An isoleucine on one of the target's strands sits in the middle of this site, reached by side chains and backbone from the binder alike. Helices and loops lie around it. The target is a DUF3107 family protein from an Actinomycetes bacterium, possibly just one domain of it, and the binder is a nanobody.

Target sequence: MATKKSAETSRIEIRVSVTDSAREIVLESDTTRDEIIAAMNVAMNENSPLILTDHRGRQVIIPASKIGFVEITPPTERKVGFATL

Starting nanobody: QVQLVESGGGSVQPGGSLRLSCVVSGYTSSIFFIGWFRQVPGKGLEWVSGIFTSDDSPYYADSVKGRFTISQDNAKNTVYLQMNSLKPEDTAMYYCAAIPKRGKVTAYFDYWGKGTQVTVSS

Here is the predicted structure of the unmutated complex.
Amino acid sequence: MATKKSAETSRIEIRVSVTDSAREIVLESDTTRDEIIAAMNVAMNENSPLILTDHRGRQVIIPASKIGFVEITPPTERKVGFATL
Amino acid sequence: QVQLVESGGGSVQPGGSLRLSCVVSGYTSSIFFIGWFRQVPGKGLEWVSGIFTSDDSPYYADSVKGRFTISQDNAKNTVYLQMNSLKPEDTAMYYCAAIPKRGKVTAYFDYWGKGTQVTVSS
Repeated sequence: MATKKSAETSRIEIRVSVTDSAREIVLESDTTRDEIIAAMNVAMNENSPLILTDHRGRQVIIPASKIGFVEITPPTERKVGFATL
Repeated sequence: QVQLVESGGGSVQPGGSLRLSCVVSGYTSSIFFIGWFRQVPGKGLEWVSGIFTSDDSPYYADSVKGRFTISQDNAKNTVYLQMNSLKPEDTAMYYCAAIPKRGKVTAYFDYWGKGTQVTVSS
């Protein structure tokens, strides 16, 4: 299975907790861990919203004050790792 | 390059209305998201509202939801912020800012206007 390009284009899972909510925002996006970390730093330091686009083109905007934590799951831990789908 | 010019600020009494405009010029690339921020002296920037230019999807901070309406007129390269039911707490310098078309995650606004003052007082 010579799929050298698949690993670099694989979607990552981003899980964002929102303050004052028991639910988490979970989305898959064609981006990198470094870009997420850079965007988080900007959001926190400049009090600007975090803007995420998932792999389907859906857009999510999260005000900096509502971000609890962000969890990044790399491609090797795909969505089929557990039977909670 | 890309320039953003705000206008429409001024002084009003509580309960009044103002409409801010943000004119985008030097439009050499797709603008992905346009937002409004405000700043009270001695405090940090506060994001107020924003709009995705592709589908006109508007978003608002909780502090202004229901009172402010963001919209755009692509023919005029202009984004508007209609501010109704203004309160003294809305007094601030209002800035328009824009994100060019970039990757899937961002919080960085590349382009900023110089601001327009809004003052709400008796």

Residues are numbered sequentially along each chain, without an antibody numbering scheme. Every structure and binding effect here comes from computation, not measurement. Each trial makes one change to the template, the best design so far.

## Asparagine at 107

The binder's Ala107, in CDR3, rests against the target's helical Ala39, Val42 and Ala43, and its backbone hydrogen-bonds to Ser48. What happens on changing alanine 107 to asparagine?

The variant is predicted to bind far worse, and it has no reliable placement on the target. A larger, polar side chain probably fits poorly in this close, nonpolar spot.

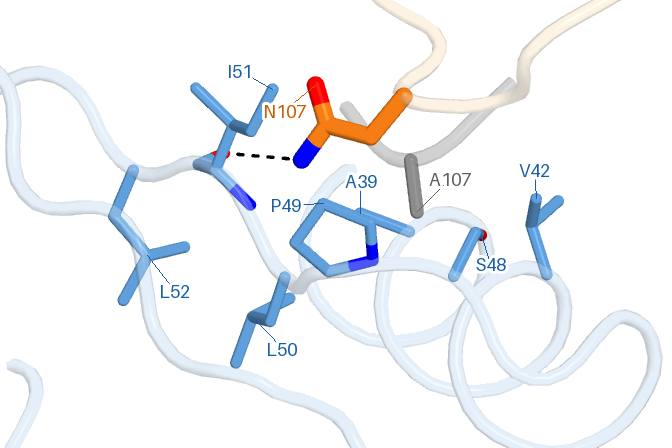
Alanine 107 (gray) to asparagine (orange), with target residues in blue, including Ala39, Val42 and Ser48. Throughout, dashed lines are the polar contacts of just the one model drawn; the text follows the consensus of the predictions, so the two can differ.

## Leucine at 59

In CDR2, Tyr59 lies against the target's Ile61. How does tyrosine 59 to leucine fare?

Predicted binding is much worse, with no dependable pose. Leucine seems a natural partner for isoleucine, so hydrophobicity alone is evidently not enough; its branched shape may be awkward here.

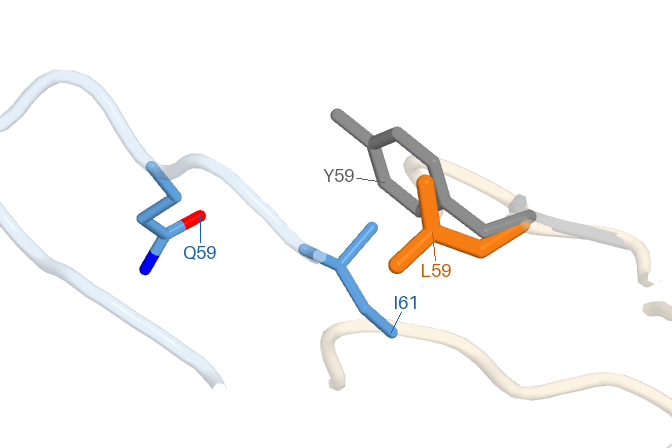
Tyrosine 59 to leucine, overlaid on the template's pose, with target Gln59 and Ile61.

## Phenylalanine at 108

Tyr108 in CDR3 only grazes the target's Val42. What follows from tyrosine 108 to phenylalanine, which removes just a hydroxyl?

This design is predicted to bind worse, and its position is uncertain. So faint a contact explains little, though a polar tip may suit a partly exposed side chain.

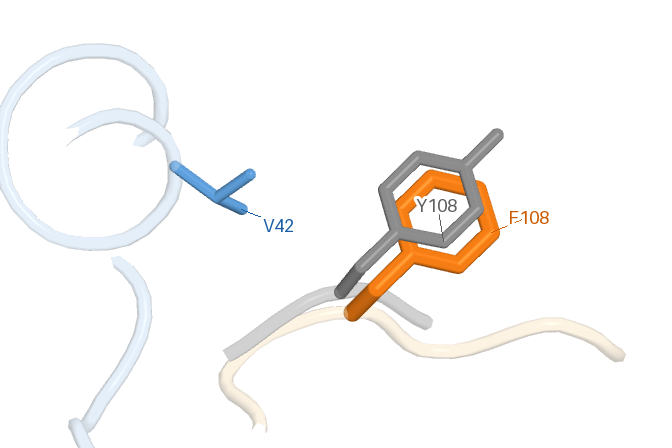
Tyrosine 108 to phenylalanine, beside target Val42.

## Asparagine at 104

Lys104 in CDR3 touches the target's loop residues Asp30 and Thr31 and makes a backbone-to-backbone hydrogen bond with Thr53. What does lysine 104 to asparagine do?

It leaves the nanobody predicted to bind far worse, without a trustworthy pose. Asparagine lacks both lysine's reach and its positive charge, either of which could matter near an aspartate.

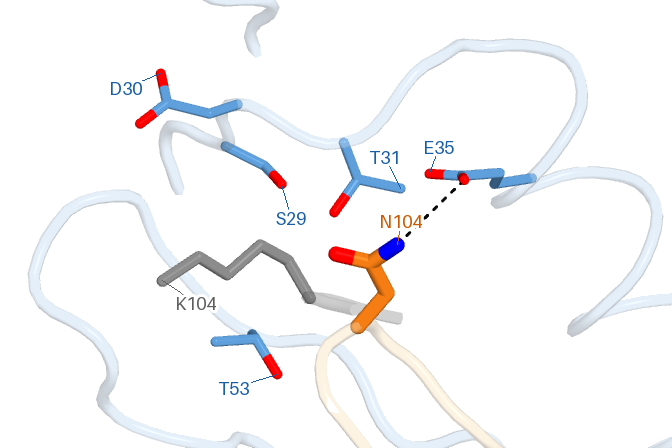
Lysine 104 to asparagine, with target Asp30, Thr31 and Thr53.

## Phenylalanine at 105

CDR3's Val105 nestles among the target's Thr31, Glu35, Ile36 and Leu52. How does this hollow respond to valine 105 to phenylalanine?

Far worse binding is predicted, and no convincing complex emerges. Valine may already fill the space between helix and strand, leaving no room for a ring.

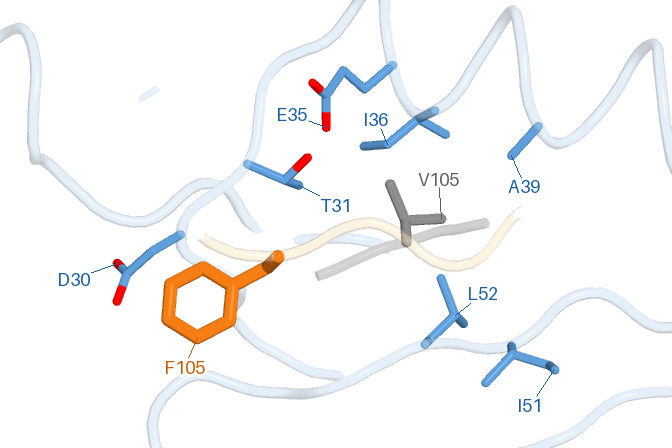
Valine 105 to phenylalanine, overlaid on the template's pose, with target Thr31, Glu35, Ile36 and Leu52.

## Tryptophan at 107

Ala107 still faces the target's Ala39, Val42 and Ala43, with its backbone bonded to Ser48. What about alanine 107 to tryptophan?

This too is predicted to bind much worse, and it cannot be placed with confidence. Since polar asparagine and largely nonpolar tryptophan both lose, size is the likelier obstacle.

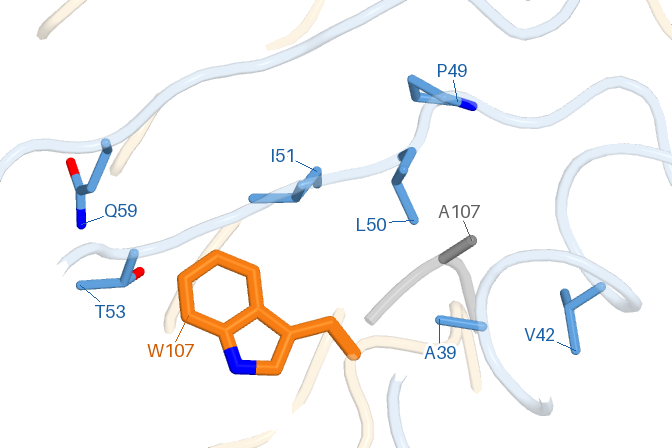
Alanine 107 to tryptophan, overlaid on the template's pose, with target Ala39, Val42 and Ile51.

## Threonine at 109

Phe109 in CDR3 leans on the target's Pro49, as do the framework's Phe37 and Trp47. Where does phenylalanine 109 to threonine lead?

The nanobody is predicted to bind far worse, with its pose unresolved. Aromatic faces pair well with proline rings, and small, polar threonine probably leaves a gap in that cover.

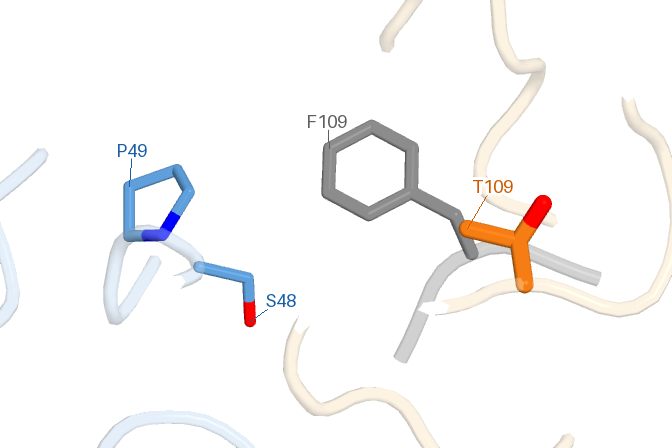
Phenylalanine 109 to threonine, overlaid on the template's pose, with target Ser48 and Pro49.

## Alanine at 59

The binder's Tyr59 remains in contact with the target's Ile61. What comes of tyrosine 59 to alanine?

The variant is predicted to bind better and becomes the template. Ala59 still touches Ile61, while the binder's Lys104 loses its contact with Asp30. The contacts do not explain the gain. Perhaps a methyl group fits easily, a flat ring passably and branched leucine poorly.

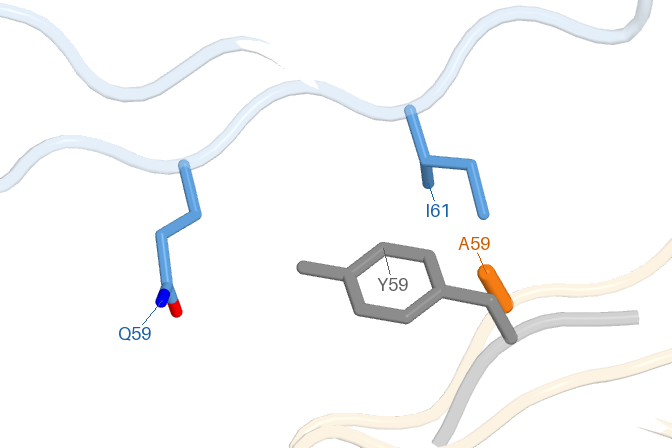
Tyrosine 59 to alanine, with target Gln59 and Ile61.

## Glutamate at 104

In this template, Lys104 lies against the target's Thr53 and keeps their backbone hydrogen bond. What is the effect of lysine 104 to glutamate?

Predicted binding is far worse, and no reliable pose is found. The target's nearby Asp30 and Glu35 may repel an acid. Together with the asparagine result, this suggests a preference for a long, positive side chain.

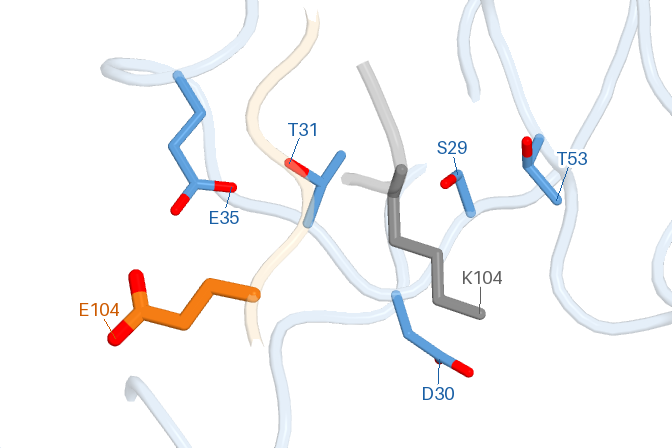
Lysine 104 to glutamate, overlaid on the template's pose, with target Asp30, Glu35 and Thr53.

## Arginine at 108

Tyr108 now sits more fully against the target's Val42. How does tyrosine 108 to arginine turn out?

Better binding is predicted, so Arg108 joins Ala59 in the template. Arginine keeps the Val42 contact. The binder's Gly103 gains a backbone hydrogen bond to Thr53, and Lys104 shifts its side-chain contact from Thr53 to Thr31. Arginine offers a nonpolar stem and the polar tip that phenylalanine lacks, and its charge may suit the target's nearby Glu46, although no salt bridge appears.

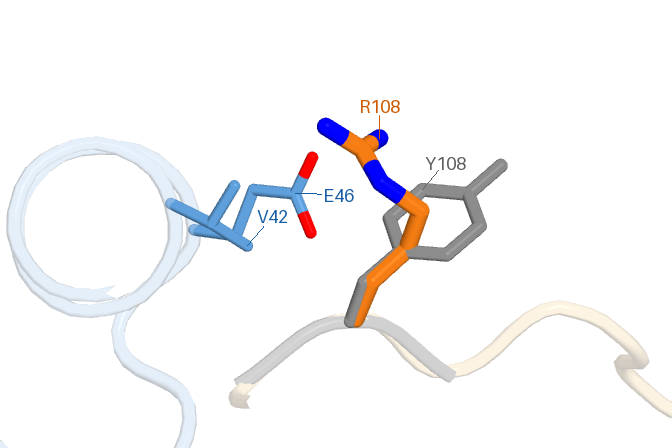
Tyrosine 108 to arginine, with target Val42 and Glu46.

## Proline at 32

In CDR1, Phe32 covers the target's strand residues Ile51 and Gln59. What does phenylalanine 32 to proline bring?

The design is predicted to bind worse. Pro32 makes no lasting contact with the target, probably because it cannot reach the strands, and it may also constrain the loop.

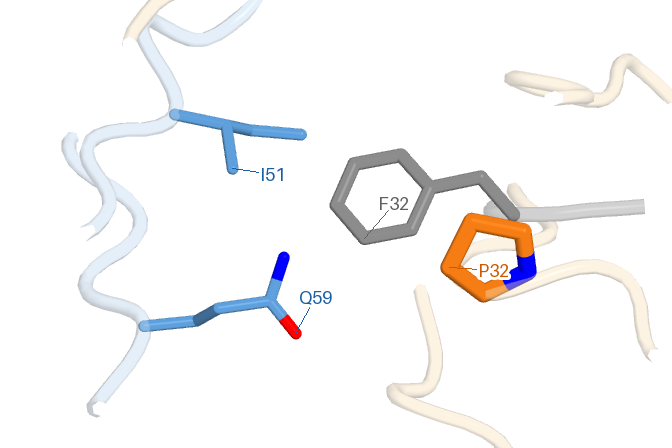
Phenylalanine 32 to proline, with target Ile51 and Gln59.

## Leucine at 99

Ile99 in CDR3 just brushes the target's Ile51. Does isoleucine 99 to leucine, a swap between isomers, matter?

It does: the variant is predicted to bind far worse. Leu99 brushes Ile51 just as lightly, but Gly103 loses its hydrogen bond to Thr53, and Lys104 touches Thr53 again. The effect may be indirect, with isoleucine's branching helping to shape CDR3.

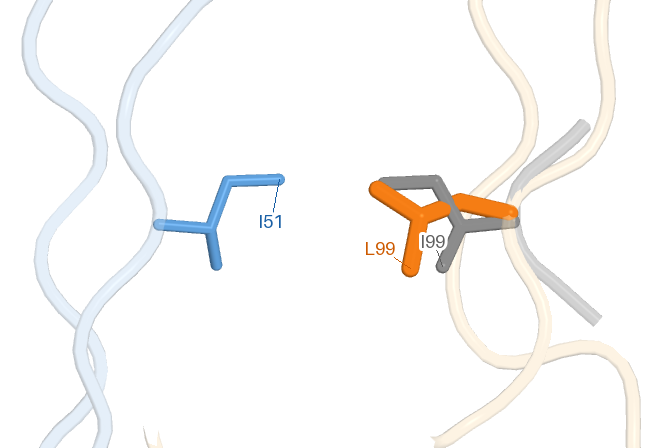
Isoleucine 99 to leucine, beside target Ile51.

## Tyrosine at 52

Phe52 in CDR2 spans the target's Ile51, Gln59 and Ile61. What results from phenylalanine 52 to tyrosine?

Much worse binding is predicted, although Tyr52 touches the same residues. Again Gly103 loses its bond to Thr53 and Lys104 moves against that threonine. The added hydroxyl may be hard to accommodate on this mostly nonpolar patch, but the contacts leave the size of the loss unexplained.

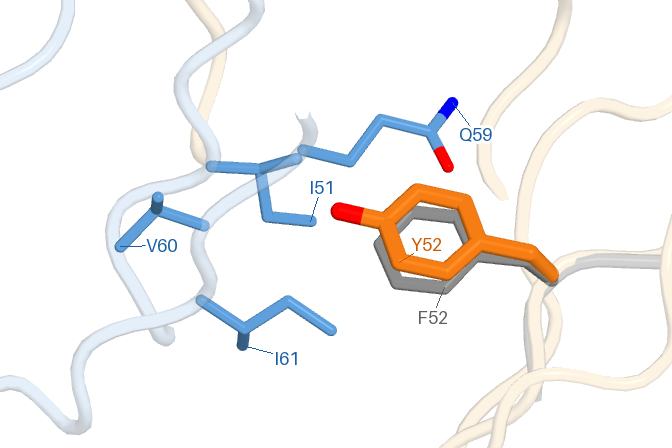
Phenylalanine 52 to tyrosine, with target Ile51, Gln59 and Ile61.

## Histidine at 103

Gly103 in CDR3 meets the target only through its backbone hydrogen bond to Thr53. What happens with glycine 103 to histidine?

This variant is predicted to bind better, and His103 enters the template alongside Ala59 and Arg108. The hydrogen bond stays and no new contact appears. Replacing flexible glycine may steady the loop in its bound shape.

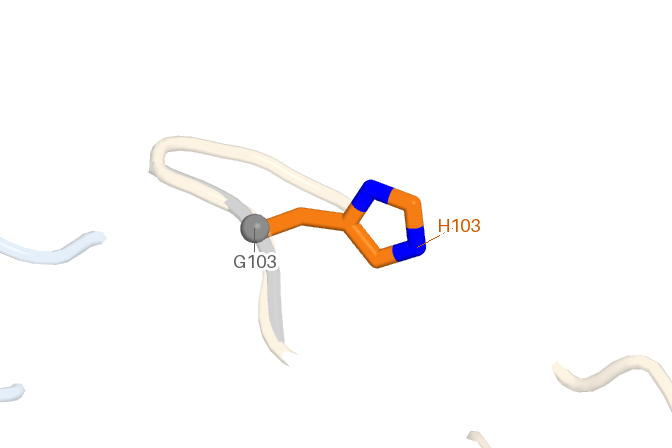
Glycine 103 to histidine, with no target residue near enough to be drawn.

## Phenylalanine at 107

Ala107 now touches the target's Val42 and Ala43, its backbone still bonded to Ser48. How does the template take alanine 107 to phenylalanine?

The design is predicted to bind far worse and has no well-defined pose. Like asparagine and tryptophan, phenylalanine is probably too big for the space beside the helix.

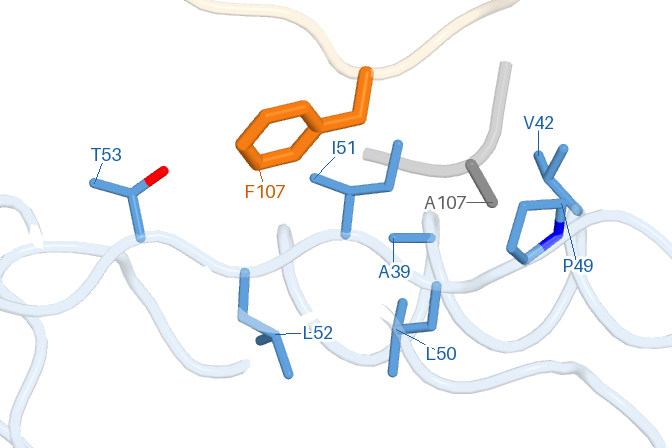
Alanine 107 to phenylalanine, overlaid on the template's pose, with target Ala39, Val42 and Ile51.

## Arginine at 106

Thr106 in CDR3 hydrogen-bonds to the target's Ile51, backbone to backbone. What difference does threonine 106 to arginine make?

Predicted binding is about the same, and the template keeps threonine. Arg106 preserves the backbone bond, which may be why the swap is tolerated. Salt bridges appear from the binder's Lys104 to Asp30 and from Arg108 to Glu46, without a clear benefit, perhaps because water competes for exposed charges.

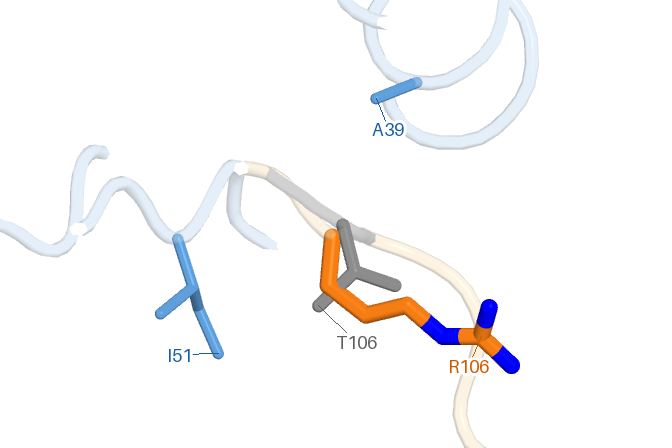
Threonine 106 to arginine, with target Ala39 and Ile51.

## What this target wants

The best design carries tyrosine 59 to alanine, tyrosine 108 to arginine and glycine 103 to histidine. It is predicted to bind far better than the starting nanobody, with moderate confidence in the modelled interface.

Final nanobody: QVQLVESGGGSVQPGGSLRLSCVVSGYTSSIFFIGWFRQVPGKGLEWVSGIFTSDDSPAYADSVKGRFTISQDNAKNTVYLQMNSLKPEDTAMYYCAAIPKRHKVTARFDYWGKGTQVTVSS

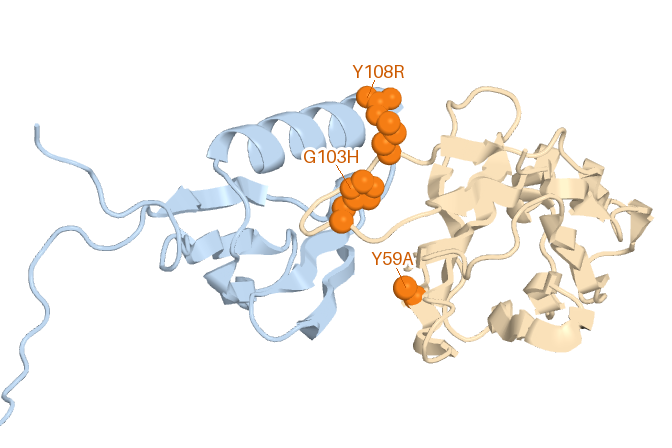
The final complex, with the target pale blue, the binder pale orange and the changed side chains at 59, 103 and 108 as orange spheres.

The predictions favor a CDR3 whose backbone hydrogen-bonds to the target's Thr53, Ile51 and Ser48. Along that loop they prefer histidine over glycine at 103, lysine at 104, compact valine at 105, tiny alanine at 107 and arginine at 108, with isoleucine kept at 99. Position 106 accepts threonine or arginine.

They also favor the binder's Phe32 and Phe52 over the target's strands, Phe109 against Pro49, and alanine at 59 beside Ile61. The binder's Phe33, Phe37 and Trp47 add aromatic cover, Leu45 hydrogen-bonds through its backbone to Asn47, and Asp62 forms a salt bridge with Lys66, though no trial tests these.

The predictions argue against bulk at 105 or 107, a short neutral or acidic residue at 104, and losing the aromatic ring at 32 or 109. Even mild-looking changes deserve caution: leucine at 59 or 99, tyrosine at 52 and phenylalanine at 108 are all predicted to bind worse.